Client: My target is a bacterial ubiquitin-like domain-containing protein: MRVVSVEIEDVTGAKRQRADIPDDIPLKRVLTALVTKMKLPAVSPSGSPLNYQLHHKASGRSLSESDTLSNAGIRDGAVLKIHPVVVAG

My starting design is a 94-residue minibinder: SNGLPSVDKVHQLFQLLYAGLQKYMKSKGVSQRDIFRALEEFERAAKKIALIYQKIYKRPSQRDMRAFAREVGKLLRFLARHMRAADAVAAANQ

Here is the predicted structure of the unmutated complex.
Amino acid sequence: MRVVSVEIEDVTGAKRQRADIPDDIPLKRVLTALVTKMKLPAVSPSGSPLNYQLHHKASGRSLSESDTLSNAGIRDGAVLKIHPVVVAG
Amino acid sequence: SNGLPSVDKVHQLFQLLYAGLQKYMKSKGVSQRDIFRALEEFERAAKKIALIYQKIYKRPSQRDMRAFAREVGKLLRFLARHMRAADAVAAANQ
């Protein structure tokens, strides 16, 4: 198991959270932990669940929930952006 | 503390506004490309506001409060513009 040190930005870019993340766990689990740690809202005002996605800031690439930091090639010092996504439907 | 919402609450509000704008544009049929561009502009505007708010929360000043109000006004006009543009897209597709 390897730990990657990253910085996580919210949609403002002004809130940054340093996180040391195991590079071999699914990002779905990473996102769940980040939502709690960064005090992000879990539901919309209408009560609907909010889902989140990570982007690699330098490349603009979206990271899949089923991926790992290792598989996505994310290395120490990377900046990731976390933002809500709306499920179609 | 001084009746001001915490910095965390302001960041939470921006998460909700981001999601709401995205939902509105999607529901009106705005293209993914145009949604992406609008959300990038939102992020830049939100960053300015959030940074000023952090200063106000730490040490209030009239200068920073005026800057905050100015940038919030810009964001509100931005939101209105994109909502009107999204409505126009929906109307064109009917």
């Amino acid at each position: 198991m390897r730990v990657v040190s990253v910085e996580i930005e919210d949609v403002t870019g002004a809130k940054r959270q340093r996180a040391d993340i195991p590079d071999d766990i699914p990002l779905k689990r990473v996102l769940t932990a980040l939502v709690t740690k960064m005090k992000l809202p879990a539901v919309s005002p209408s009560g609907s669940p909010l889902n989140y996605q990570l982007h690699h800031k330098a490349s603009g690439r979206s990271l899949s929930e089923s991926d790992t930091l290792s598989n996505a090639g994310i290395r120490d010092g990377a900046v990731l952006k976390i933002h809500p996504v709306v499920v179609a439907g | 503390s001084n009746g001001l919402p915490s910095v965390d609450k302001v960041h939470q509000l921006f998460q909700l506004l981001y999601a709401g704008l995205q939902k509105y544009m999607k529901s009106k049929g705005v293209s993914q490309r145009d949604i992406f561009r609008a959300l990038e502009e939102f992020e830049r505007a939100a960053k300015k506001i959030a940074l000023i708010y952090q200063k106000i929360y730490k040490r209030p000043s009239q200068r920073d409060m005026r800057a905050f109000a100015r940038e919030v006004g810009k964001l509100l006009r931005f939101l209105a513009r994109h909502m009107r543009a999204a409505d126009a897209v929906a109307a064109a597709n009917q």

How does it sit?

Consultant: Binder helix 1 lies across target residues 10–15, 39–45 and 83–86, while helix 2 meets target Thr12, Ala14 and Lys81. Every structure and effect on binding here is computed, not measured.

Client: Take Gln15 to Asn, Leu21 to Phe and Ser27 to Ala in helix 1, plus Gln54 to Glu in helix 2. Gln15 hydrogen-bonds to target Asp10 and touches Val11, Leu40 and Pro41; Gln54 grazes target Ala14. Does this mutant outperform the start?

Consultant: No, predicted performance is on par, so the start remains the current lead. Asn15 keeps those contacts except Leu40, Glu54 still grazes Ala14, and binder positions 21 and 27 lack steady contact either way.

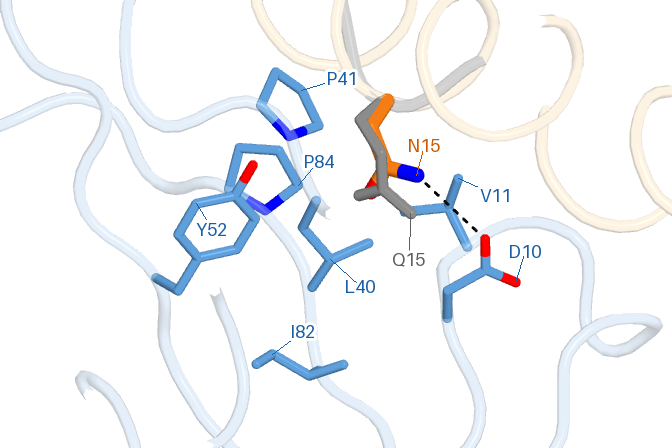
Gln15 to Asn, old side chain gray and new orange, with target residues including Asp10, Val11 and Pro41 in blue. Each close-up shows one of several predicted models, with close polar atoms joined by dashes; only those that persist from model to model count as bonds in the text.

Client: Helix 1's Leu16 rests against target Pro41 and Pro45. True or false: Leu16 to Trp weakens binding.

Consultant: False; modelled binding is roughly equal. Trp keeps both prolines and hydrogen-bonds to the target's Val43 backbone, without evident benefit.

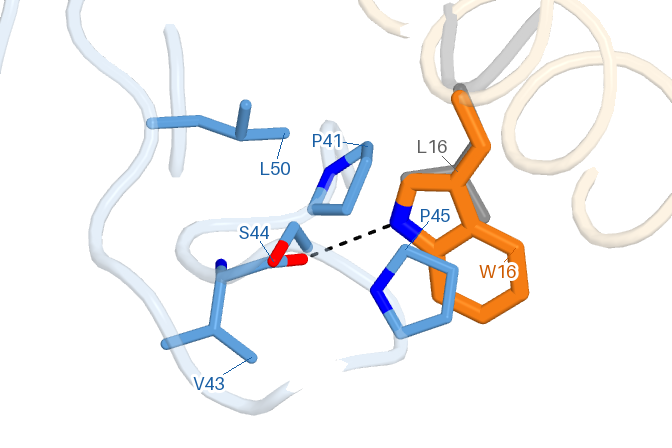
Leu16 to Trp beside target Pro41, Val43 and Pro45.

Client: Binder Asp8 forms salt bridges with target Lys15 and Lys39, as helix 2's Glu43 does with Lys81. Binder Gln12 meets target Lys39 and Pro41, and Ala19 meets Pro84. Is combining Asp8 to Gln, Gln12 to Ile, Ala19 to Leu and Glu43 to Met worthwhile?

Consultant: No, predicted binding is far worse, with no reliable placement. Lost salt bridges or crowding at position 19 could be responsible.

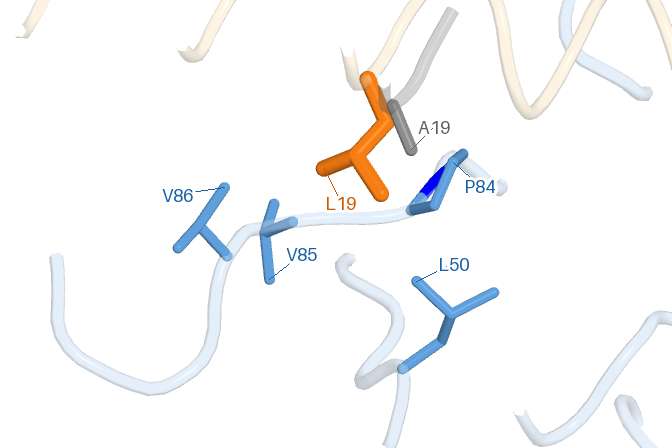
Ala19 to Leu near target Leu50 and Pro84.

Client: Binder Lys23 grazes target Val86, while helix 2's Ala46, Lys47 and Ala50 surround target Thr12. Do Lys23 to Arg, Ala46 to Val, Lys47 to Arg and Ala50 to Gln together outperform the current lead?

Consultant: No, they underperform badly in the prediction, and the binder's position becomes uncertain. Larger side chains may crowd the Thr12 loop.

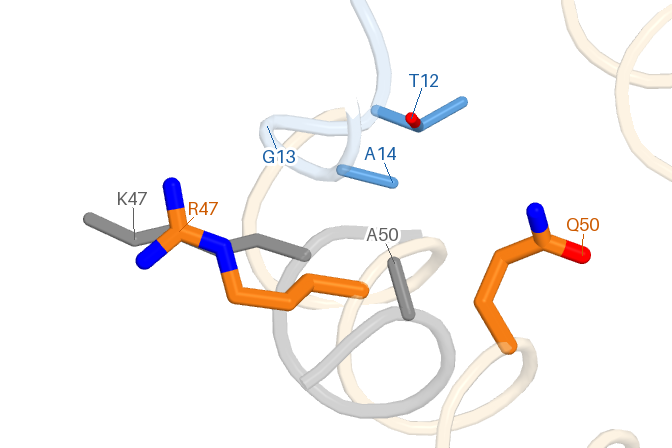
Lys47 to Arg and Ala50 to Gln beside target Thr12, Gly13 and Ala14.

Client: Helix 1's Lys26 hydrogen-bonds to the target's Val86 backbone. True or false: Lys26 to Leu binds less tightly.

Consultant: False; computed binding is about equal. Leu only brushes Val86, so that hydrogen bond seems dispensable.

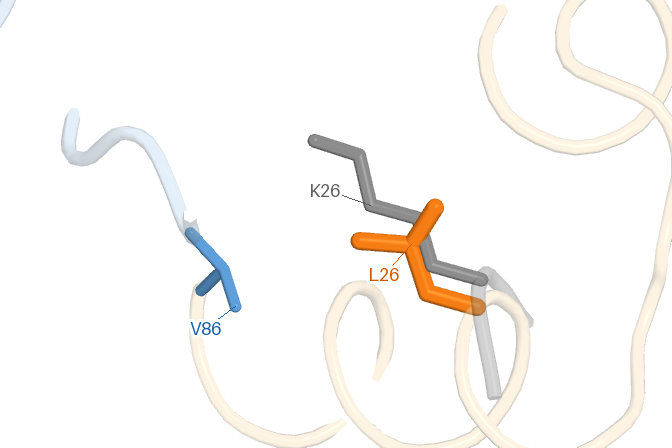
Lys26 to Leu near target Val86.

Client: Is Gln15 to Arg worth pursuing, at the position that hydrogen-bonds to target Asp10?

Consultant: No, expected binding is far worse, and no dependable arrangement emerges. Despite the nearby acid, Arg is probably too long for a site that accepts Gln and Asn.

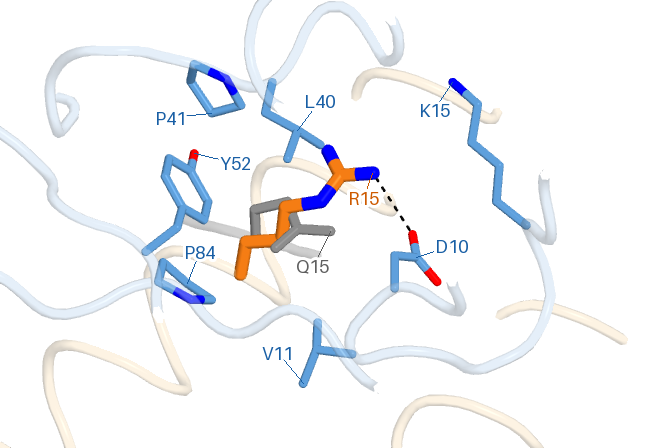
Gln15 to Arg among target Asp10, Val11, Leu40 and Pro41.

Client: Does Ala19 to Gly, where helix 1 meets target Pro84, beat the current lead?

Consultant: No, it is predicted to underperform. Gly hardly reaches Pro84, and binder Gln15 loses its bond to target Asp10. Alanine's methyl probably fills a gap and steadies the helix.

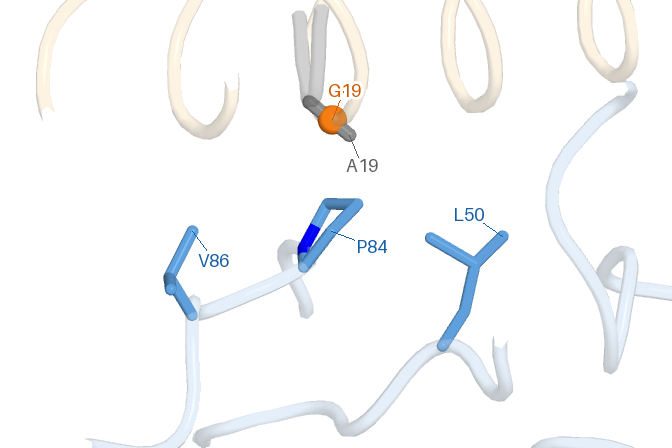
Ala19 to Gly near target Pro84 and Val86.

Client: Now combine His11 to Tyr, Gln15 to Asn, Leu16 to Trp and Lys26 to Leu along helix 1. His11 hydrogen-bonds to target Asp10 and Thr12; the others meet Asp10, the prolines and Val86, respectively. True or false: this mutant binds less tightly.

Consultant: False; it is predicted to bind more tightly and becomes the current lead. Tyr11 lies against target Ala14 and Lys15, Asn15 against Val11 and Pro41, and Leu26 against Val86 and Ala88. Trp16 again bonds to target Val43. Broader nonpolar packing may outweigh the lost hydrogen bonds. Only Tyr11 is newly tried, but the mutations may cooperate, so none earns sole credit.

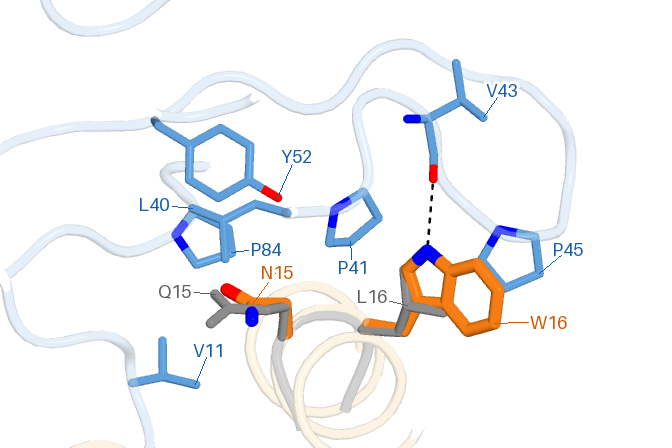
Gln15 to Asn and Leu16 to Trp beside target Val11, Pro41, Val43 and Pro45.

Client: Binder Trp16 now covers both target prolines and bonds to Val43. Is Trp16 to Met worth pursuing?

Consultant: No, modelled binding is worse. Met keeps the prolines, but its side chain cannot donate that hydrogen bond. Binder Asn15 gains a bond to target Asp10, while Gln22 loses one to Pro84 and Leu26 leaves Val86, suggesting the helix shifts.

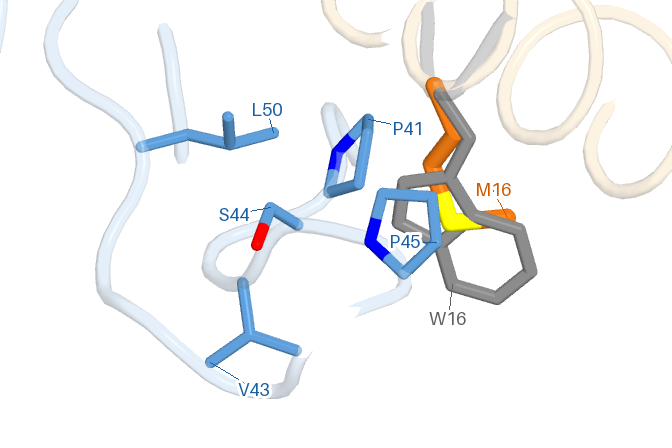
Trp16 to Met beside target Pro41, Val43 and Pro45.

Client: Helix 1's Ser27 has no lasting target contact. Does Ser27 to Ala outperform the current lead?

Consultant: No, it is on par in the prediction and is not kept. Ala likewise stays clear of the target.

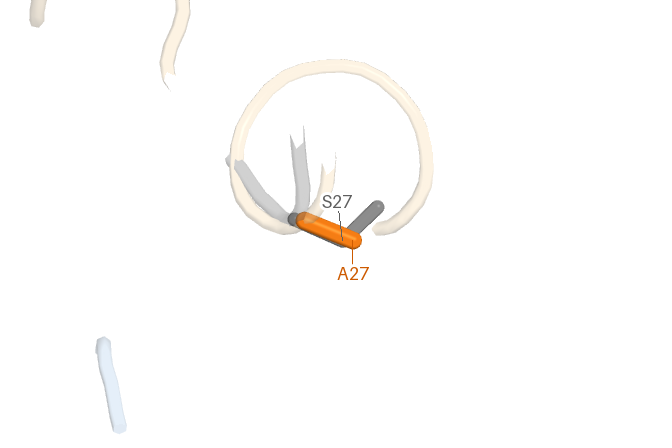
Ser27 to Ala, with no target residue close enough to draw.

Client: Helix 3's Leu75 also sits off the interface. True or false: Leu75 to Phe weakens binding.

Consultant: False; computed binding is tighter, and Phe75 joins the current lead. It has no steady target contact either, so contacts don't explain the gain.

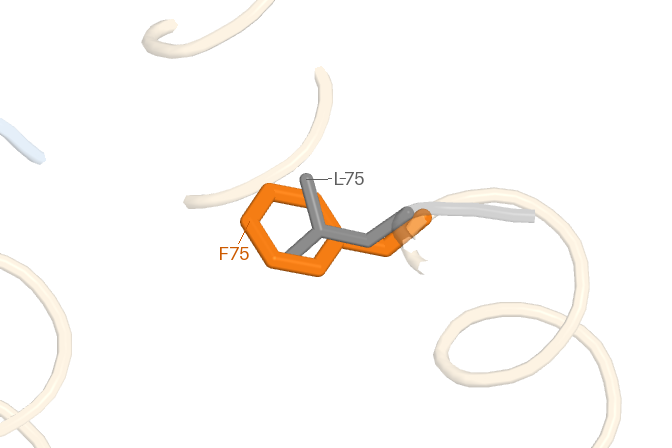
Leu75 to Phe, with no target residue in range.

Client: Binder Leu26 touches target Val86, Glu43 pairs with Lys81, and Lys47 and Ala50 border Thr12. Is combining Leu26 to Asn, Glu43 to Ile, Lys47 to Leu and Ala50 to Thr worthwhile?

Consultant: No, predicted binding is far worse. Leu47 and Thr50 reach target Ala14, but binder Leu51 loses it, and Asn26 and Ile43 only skim the target. Losing the Lys81 salt bridge plausibly contributes.

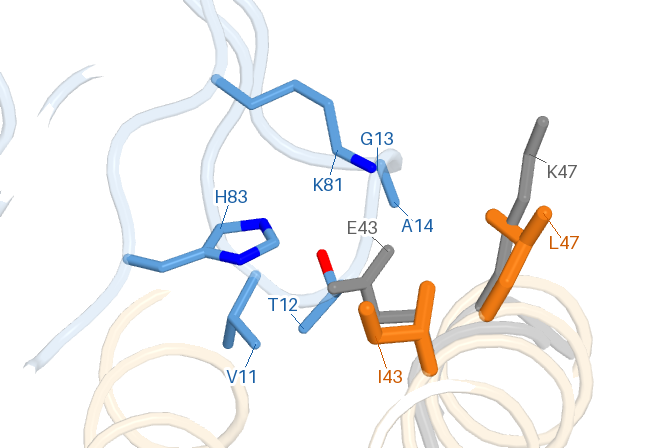
Glu43 to Ile and Lys47 to Leu near target Thr12, Ala14 and Lys81.

Client: Helix 2's Gln54 grazes target Ala14. Does Gln54 to Glu alone outperform the current lead?

Consultant: Yes, it is predicted to, and it is carried forward. Glu54 has no steady target contact, but binder Lys47 settles against target Gly13 and Ala14, and Glu43 replaces Ala50 against Thr12. The benefit may be indirect and depend on context, since the earlier combination containing Glu54 shows none.

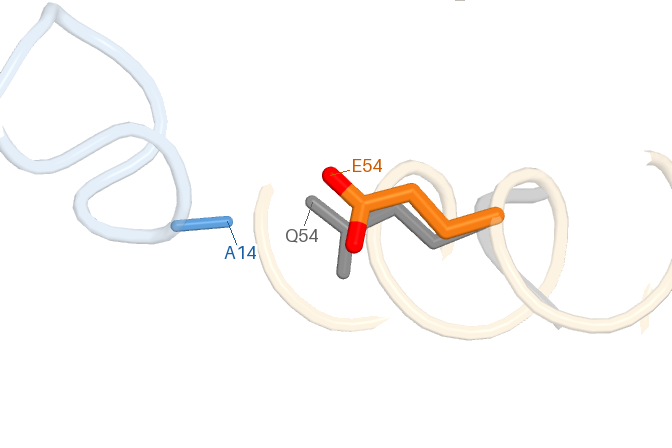
Gln54 to Glu near target Ala14.

Client: Binder Trp16 now spans target Pro41, Ser44 and Pro45, still bonding to Val43. True or false: Trp16 to Gln binds less tightly.

Consultant: True, modelled binding is weaker. Gln keeps the prolines and the Val43 bond but loses Ser44, and binder Gln22 loses its bond to target Pro84. The broad ring seems to matter beyond its hydrogen bond.

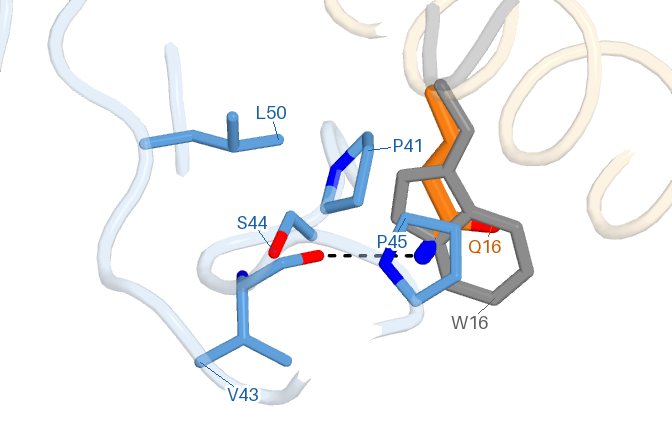
Trp16 to Gln beside target Pro41, Val43, Ser44 and Pro45.

Client: Binder Tyr18 touches target Val11, His83 and Pro84; Gln22 bonds to the Pro84 and Val86 backbones; Ala46 and Lys47 line the Thr12 loop. Is combining Tyr18 to Thr, Gln22 to Leu, Ala46 to Leu and Lys47 to Gln worthwhile?

Consultant: No, expected binding is worse. Thr18 loses His83 and Leu22 loses both bonds. That may outweigh Gln47's new bond to the target's Gly13 backbone and added packing by binder Phe36 and Leu39.

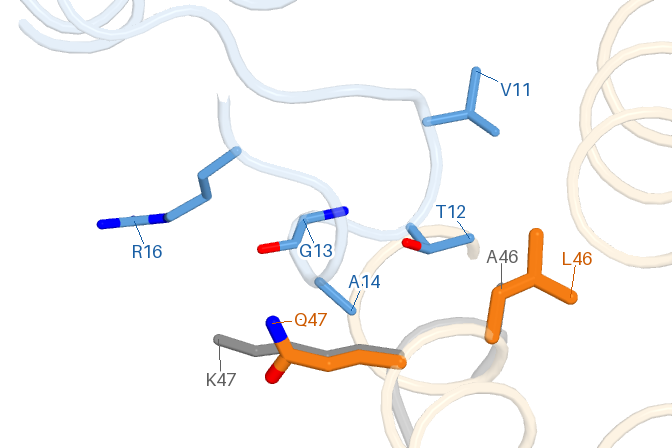
Lys47 to Gln and Ala46 to Leu beside target Thr12, Gly13 and Ala14.

Client: Binder Tyr11 covers target Thr12, Ala14 and Lys15, Trp16 the prolines, and Leu26 meets Val86; helix 2's Phe36 has no steady contact. Do Tyr11 to His, Trp16 to Ile, Leu26 to Lys and Phe36 to Asp together beat the current lead?

Consultant: No, predicted binding is far worse. His11 regains its hydrogen bonds, Lys26 touches Val86, and Asp36 stays unengaged, while Ile16 loses target Val43 and Ser44. Reduced aromatic packing may contribute, though no single cause is isolated.

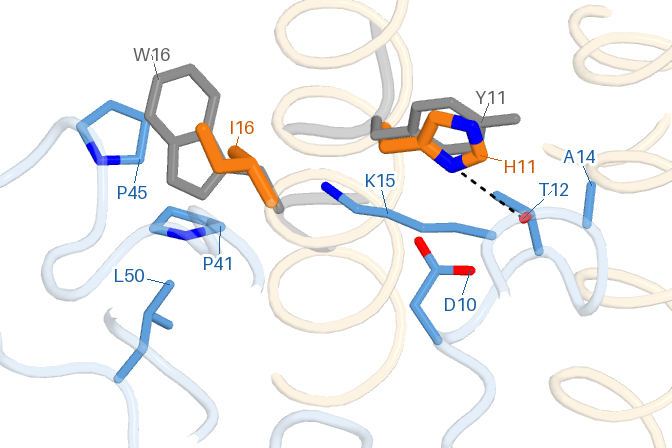
Tyr11 to His and Trp16 to Ile near target Asp10, Thr12, Pro41 and Pro45.

Client: Which design is best overall?

Consultant: The one carrying His11 to Tyr, Gln15 to Asn, Leu16 to Trp, Lys26 to Leu, Gln54 to Glu and Leu75 to Phe, predicted to bind far better than the start: SNGLPSVDKVYQLFNWLYAGLQKYMLSKGVSQRDIFRALEEFERAAKKIALIYEKIYKRPSQRDMRAFAREVGKFLRFLARHMRAADAVAAANQ

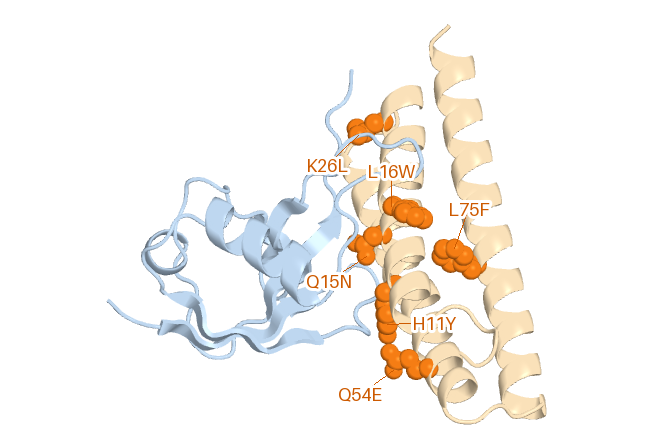
The final complex, target pale blue and binder pale orange, with side chains that differ from the start as orange spheres.

Client: What does this target want from a binder?

Consultant: The predictions favor aromatic side chains along helix 1: Tyr11 on the target's Thr12 loop, Tyr18 by His83, and Trp16 across Pro41 and Pro45. Trp16 beats Met and Gln in the improved designs, though it only matches Leu at the start. Between these, Asn or Gln suits position 15 and Ala suits 19. Glu54 and Phe75 help without steady target contact.

They also favor keeping binder Asp8 and Glu43 opposite the target's lysines, Gln22 bonded to its backbone, and small residues at 46 and 50, although that evidence comes from combined mutations. Avoid Arg at 15, Gly at 19, and trading several polar anchors for nonpolar bulk.